Interviewer: How does an antibody cover a site where greasy helical side chains lie among charged ones? The target is a glycoside hydrolase family protein from Helicobacter pylori.

Target sequence: MLCLSRLILAASFLIVDSEGFSPSIYTDYTDKTGHPTIGYGYNLSVYSYESKRITKPQAYGLLTDILKENHKALLSYGWYKNLDAMRRMVILDLSYNLGLSGLFKFKQFIKGYRG

Starting antibody Fv: VH: QVQLVQSGAEVKKPGASVKVSCKASGYTFRKLFINWVRQAPGQGLEWMGWIFPYLEITNYAQKVQGRVTMTADTSTSTAYMDLRSLRSDDTAVYYCAREEYYGNFFAMSVWGQGTTVTVSS VL: DIVMTQTPLSLSVTPGQPASISCKSSQSVVDEEGDSLLYWYLQKPGQPPQLLIYKASDRASGVPDRFSGSGSGTDFTLKISRVEAEDVGIYYCMQDTGNSPTFGQGTKVEIK

Backbone model:
Amino acid sequence: MLCLSRLILAASFLIVDSEGFSPSIYTDYTDKTGHPTIGYGYNLSVYSYESKRITKPQAYGLLTDILKENHKALLSYGWYKNLDAMRRMVILDLSYNLGLSGLFKFKQFIKGYRG
Amino acid sequence: QVQLVQSGAEVKKPGASVKVSCKASGYTFRKLFINWVRQAPGQGLEWMGWIFPYLEITNYAQKVQGRVTMTADTSTSTAYMDLRSLRSDDTAVYYCAREEYYGNFFAMSVWGQGTTVTVSS
Amino acid sequence: DIVMTQTPLSLSVTPGQPASISCKSSQSVVDEEGDSLLYWYLQKPGQPPQLLIYKASDRASGVPDRFSGSGSGTDFTLKISRVEAEDVGIYYCMQDTGNSPTFGQGTKVEIK
């Protein structure tokens, strides 16, 4: 049975709200050079998707798949595993937007966030 | 201090509807799940559904699917549970319960005082 | 739905003696981290339920250490090392692995 944890549900709801939905590719200028983006902030410079169009159910599926994968990867790190649910949701949001590699470039932020 | 205060007791006839309110005070209402749980006289606890108030996203127990609507008004920090087509076996005390963070877990730790709904002909 | 079965349904205990309540789930309640999404609640007479245990074994804030939870997978136990008068009420286990919580039938604990 495919179940989304309460953590992944809450994180996904907040990302859906903050990112909004685009059914087609647009340029996101979060960084200086911009990057191609589709769905709910799905960064095509980091992740693959082989169509120029996406539906809301497809975009939500990609979002929740990435959140689950990132959560699983982050659980190998004690600093993440020891975070409460609210702080885990913040890290998951950042990991989705930046990719895991991008998240780890902010080691100073991560140390401060641990607390 | 977080408190959940529910509306008063209701007496209804079969086929009617009831709307129970649950007003939160204190901490942020919007970003924590509110659950509804009922308890028939002399019976155990039965989960009815939850709402994520910020976005009004809901999940209902299969037994009440189609008869229940849960809503929230973030401006008044109030959640509502509307149960329609009432039957005598809907007679129960209805609780709202807010989840809180317990480490990496969510748990229903703040409960309203309960609202007695009696359905009789 | 995941069925939660409690035994016994009623328990009469001499003050100061231990009590033990079993909760069995119809399927595993383990999450992706290997933690059990298993909770224990106490409903004292005339009161709403109150959280005792989360994650099968972790005590909620303010809960005395005479309450302990154990178990994993499908078999869980709540123990009260020394039952006191204020421990009277109905104890419920609950699971939430599918975001559709289900409760056990409850175990009524009384002082004899």

Designer: It has to bury nonpolar surface without leaving charges stranded. Every structure and outcome here is a computed prediction, not a measurement. Binder residues carry VH or VL, the rest belong to the target, and numbering is sequential along each chain.

Interviewer: VH W50 rests against target L9 and F13. What does W50S do?

Designer: The design ranks far worse, and no reliable binding geometry emerges. Serine is probably too small and polar to cover that hydrophobic pair.

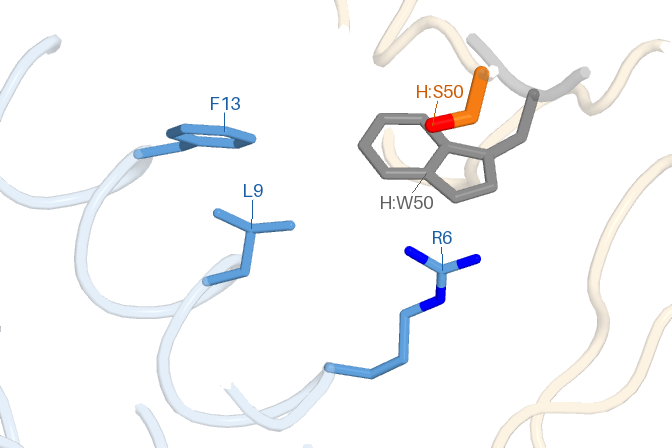
VH W50S is shown near target R6, L9 and F13, with the old side chain gray, the new one orange and target residues blue. Each close-up shows one of several predicted models, with close polar atoms joined by dashes; the discussion ignores those that don't recur across predictions.

Interviewer: VL N99 hydrogen-bonds to R6 and the L4 backbone, and touches L9. How about N99K?

Designer: That is predicted to be tolerated, ranking about level, so the start remains the baseline. Lysine only grazes C3, which suggests asparagine's hydrogen bonds are dispensable here.

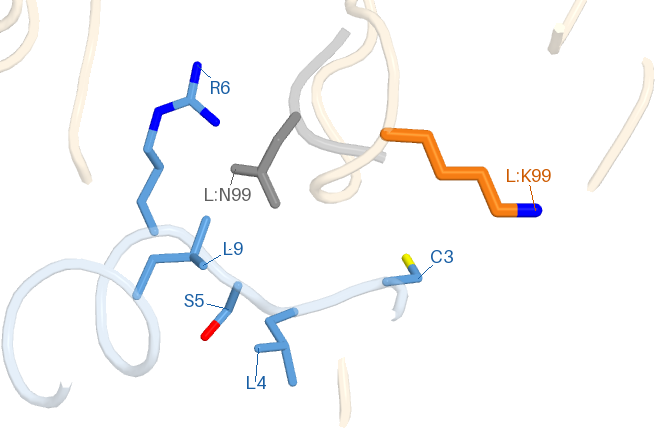
VL N99K is shown with target C3, L4, R6 and L9.

Interviewer: In CDR-H1, VH F33 lies against R6, A10 and F13. What happens with F33L?

Designer: It is far inferior by the score, and the complex cannot be modelled with confidence. Leucine is still hydrophobic, so the ring's breadth and flatness may be what counts.

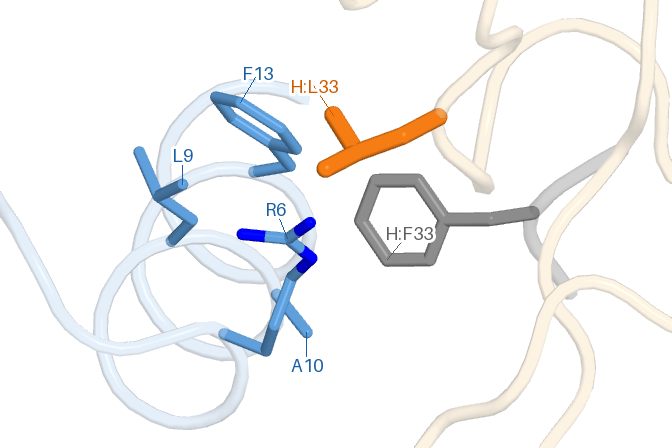
VH F33L appears beside target R6, A10 and F13.

Interviewer: VH F52, in CDR-H2, also meets F13. And F52I?

Designer: The substitution is predicted to be severely damaging. There is no trustworthy pose to inspect, but a branched aliphatic chain may be a poor replacement for contact between two rings.

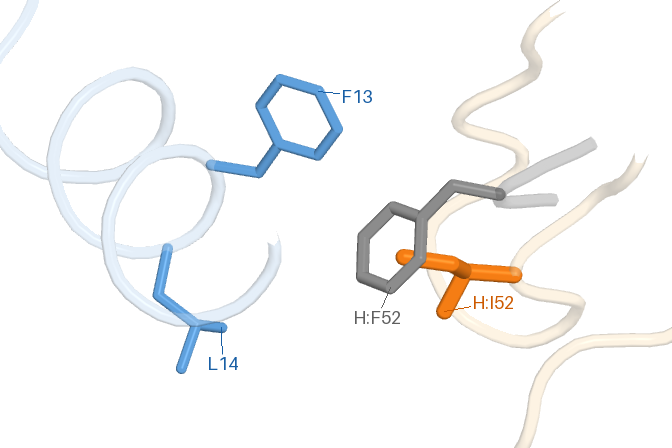
VH F52I is drawn with target F13 and L14.

Interviewer: In CDR-H3, VH N104 leans on R88. What about N104M?

Designer: It ranks worse, with the binder's placement uncertain. A small polar amide plausibly suits this charged neighbourhood better than a hydrophobic chain.

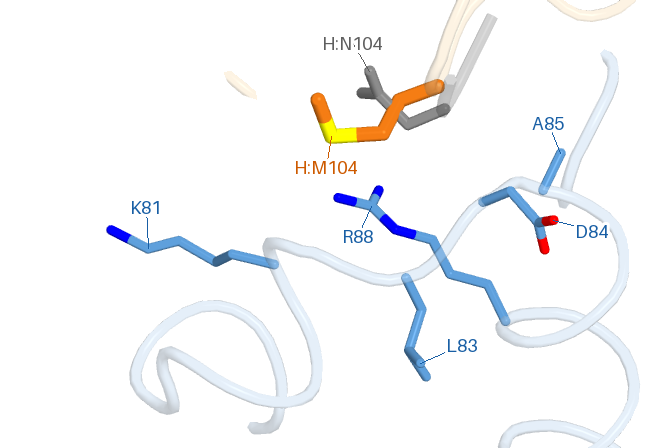
VH N104M is shown near target D84, A85 and R88.

Interviewer: Back at VL N99, with its links to L4, R6 and L9, what does N99W do?

Designer: The ranking is essentially unchanged, and the baseline stays. Tryptophan lies against L4 and L9, and VL T97 gains a backbone hydrogen bond to L4. Meanwhile VH W50 loses L9, VH Y54 stops packing against D17, and VL E32 loses its bond to H71. Gains and losses may cancel.

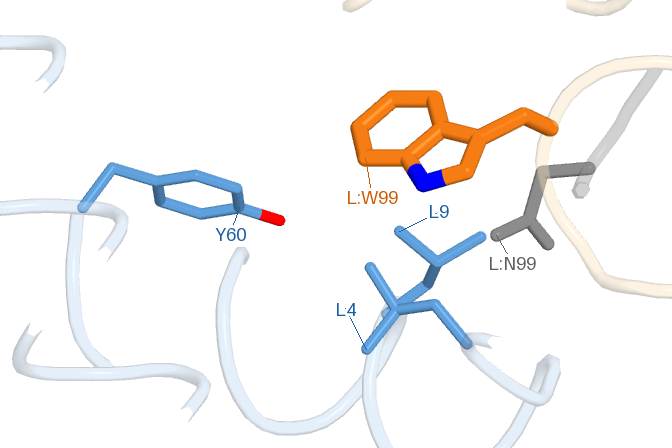
VL N99W is shown with target L4, L9 and Y60, the old binder laid onto the new pose.

Interviewer: Suppose VH W50, over L9 and F13, takes the substitution W50M?

Designer: That design ranks far worse and yields no dependable pose. Since both serine and methionine fall short, I infer that this patch favors the broad indole ring over mere greasiness.

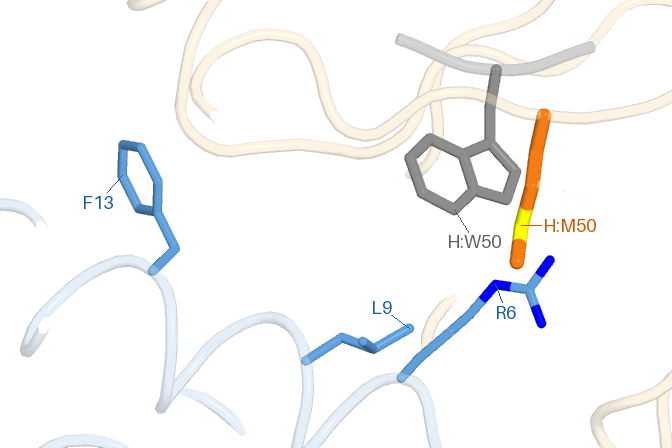
VH W50M appears with target R6, L9 and F13.

Interviewer: VH G103 makes a backbone-to-backbone hydrogen bond with A85. How does G103A fare?

Designer: It is inferior by the score, and its binding geometry is unresolved. The added methyl may crowd the target or disfavor a backbone shape that glycine adopts easily.

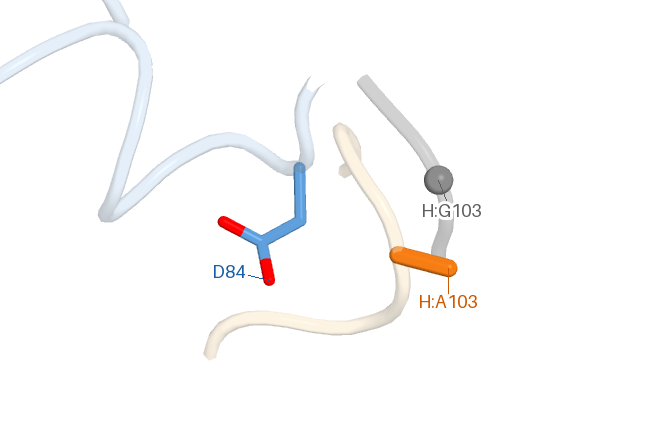
VH G103A is drawn beside target D84.

Interviewer: VH F106 touches R6, L7, A10 and A85. What about F106L?

Designer: It is predicted to be damaging. Without a credible pose I can only suggest that leucine is too small to bridge those two helical segments.

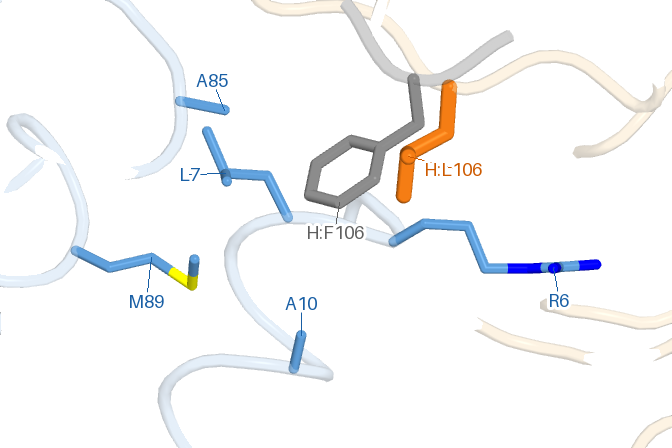
VH F106L is shown among target R6, L7, A10, A85 and M89.

Interviewer: VH L55, in CDR-H2, sits against F13 and D17. What does L55V give?

Designer: A design that ranks far better and becomes the baseline. Valine keeps both contacts and adds V16. Its compact branched shape may fit the helix more snugly, though that small addition may not explain the whole gain.

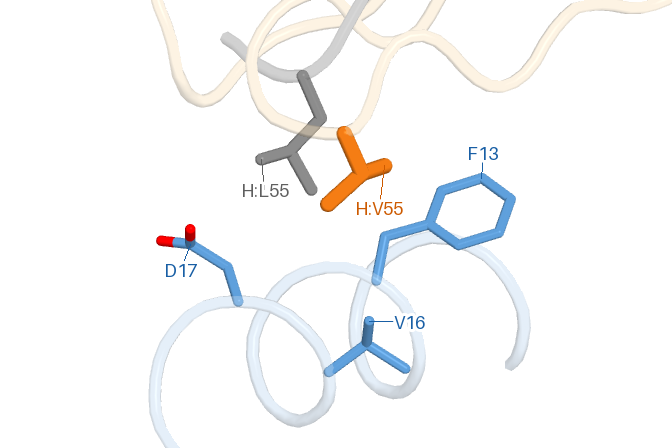
VH L55V appears with target F13, V16 and D17.

Interviewer: With VH L55V carried forward, VL N99 still bonds to L4 and R6 and touches L9. And N99T?

Designer: It ranks worse than the new baseline. Threonine trades those contacts for C3, while VH E99 gains packing against R6. Lysine and tryptophan also give up the hydrogen bonds, without penalty on the earlier baseline, so the contacts don't readily explain this drop.

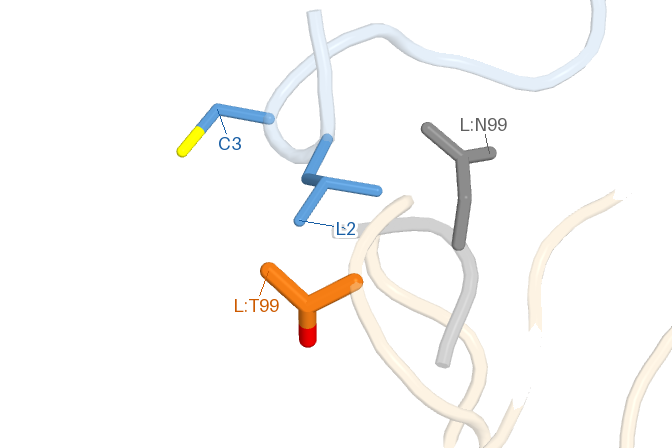
VL N99T is shown with target L2 and C3, the old binder laid onto the new pose.

Interviewer: VH Y101, in CDR-H3, covers A85, M86 and M89. What follows from Y101E?

Designer: By the score, it is greatly inferior. Glutamate hydrogen-bonds to the A85 and M86 backbone, but leaves M89 and brings its negative charge close to D84. Despite some new packing elsewhere, VH F106 loses A10 and M89, and VL N99 loses its L4 bond. Repulsion and lost hydrophobic cover probably outweigh the gains.

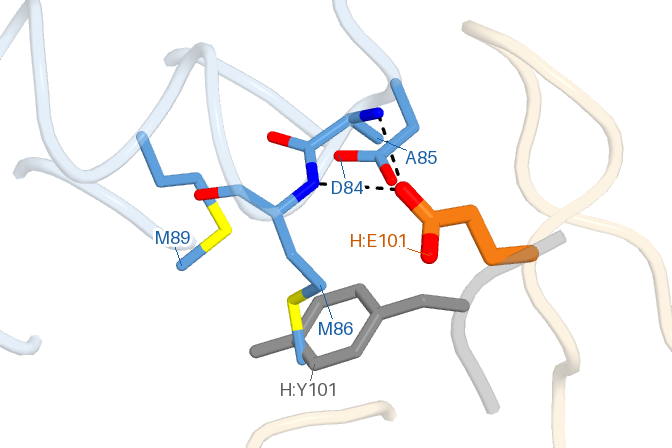
VH Y101E is drawn with target D84, A85, M86 and M89.

Interviewer: In this baseline VH N104 touches both D84 and R88. How about N104I?

Designer: That ranks far worse. Isoleucine keeps only R88, and VH F106 slips off M89. As with methionine, a hydrophobic side chain seems ill suited beside these charges.

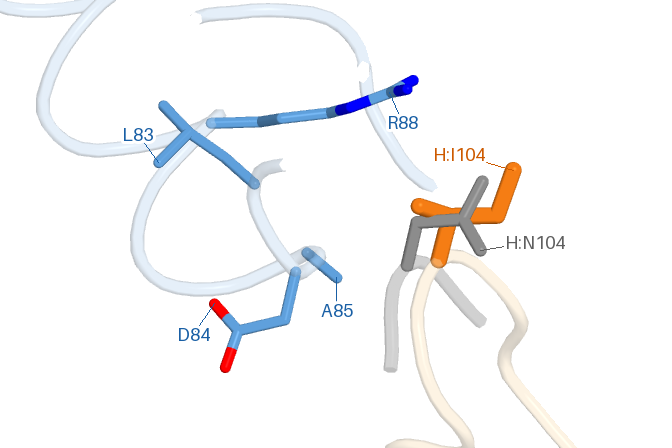
VH N104I appears near target D84, A85 and R88.

Interviewer: VH Y54, in CDR-H2, lies against D17. What does Y54E do?

Designer: The substitution is predicted to be damaging. Glutamate reaches L14 but sits near the like charge of D17, a likely source of repulsion. VH Y101 and VH F106 also lose M89, and the latter loses A10.

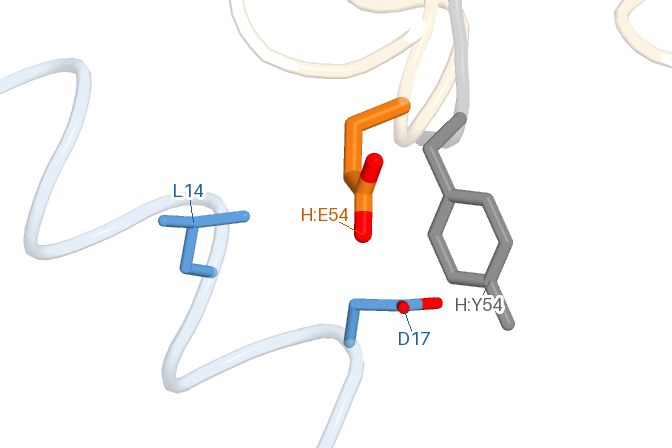
VH Y54E is shown with target L14 and D17.

Interviewer: And VH Y54A, replacing the same tyrosine next to D17?

Designer: It is predicted to be advantageous and becomes the baseline. Alanine still touches D17, VH R30 gains a salt bridge to D17, and VH W50 picks up M1. Removing the ring without adding negative charge may let the arginine reach the aspartate.

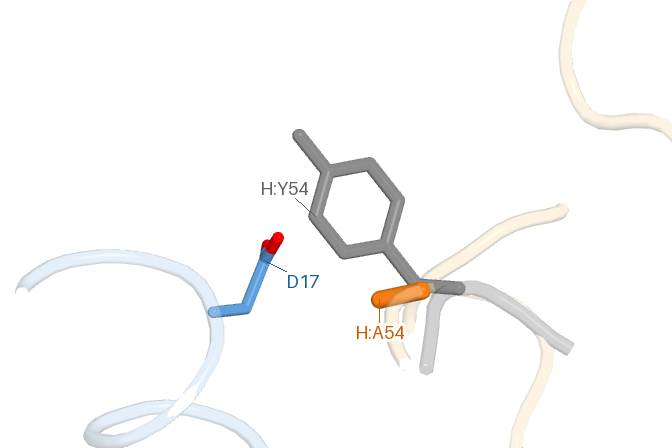
VH Y54A is drawn beside target D17.

Interviewer: Which design is best overall?

Designer: The one carrying VH L55V and VH Y54A. It is far superior to the start by the score, and its interface is confidently predicted.

Its sequence: VH: QVQLVQSGAEVKKPGASVKVSCKASGYTFRKLFINWVRQAPGQGLEWMGWIFPAVEITNYAQKVQGRVTMTADTSTSTAYMDLRSLRSDDTAVYYCAREEYYGNFFAMSVWGQGTTVTVSS VL: DIVMTQTPLSLSVTPGQPASISCKSSQSVVDEEGDSLLYWYLQKPGQPPQLLIYKASDRASGVPDRFSGSGSGTDFTLKISRVEAEDVGIYYCMQDTGNSPTFGQGTKVEIK

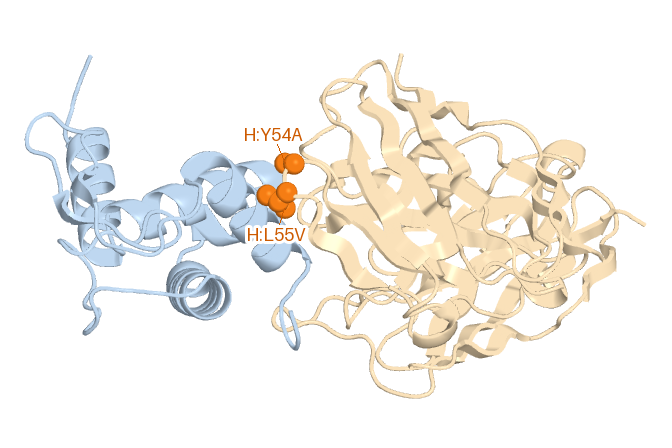
The whole final complex is shown with the target pale blue, the binder pale orange and the side chains of VH Y54A and VH L55V as orange spheres.

Interviewer: So what does this target want from a binder?

Designer: The predictions favor aromatic rings at VH 33, 50 and 52 around target F13, with VH F106 bridging the helices and VH Y101 over M86 and M89. They prefer compact residues near D17, namely VH A54 and VH V55, and in CDR-H3 they keep VH G103 and the polar VH N104.

The modelled interface also pairs charges: VH R30 with D17, VH E99 and VL D96 with R6, and VL E33 with R88, though no substitution probes these directly. VL 99 is more permissive, but none of the replacements ranks above asparagine.

The predictions argue against swapping the central rings for aliphatic or small side chains, making VH 104 hydrophobic, or placing acidic residues beside target D17 or D84.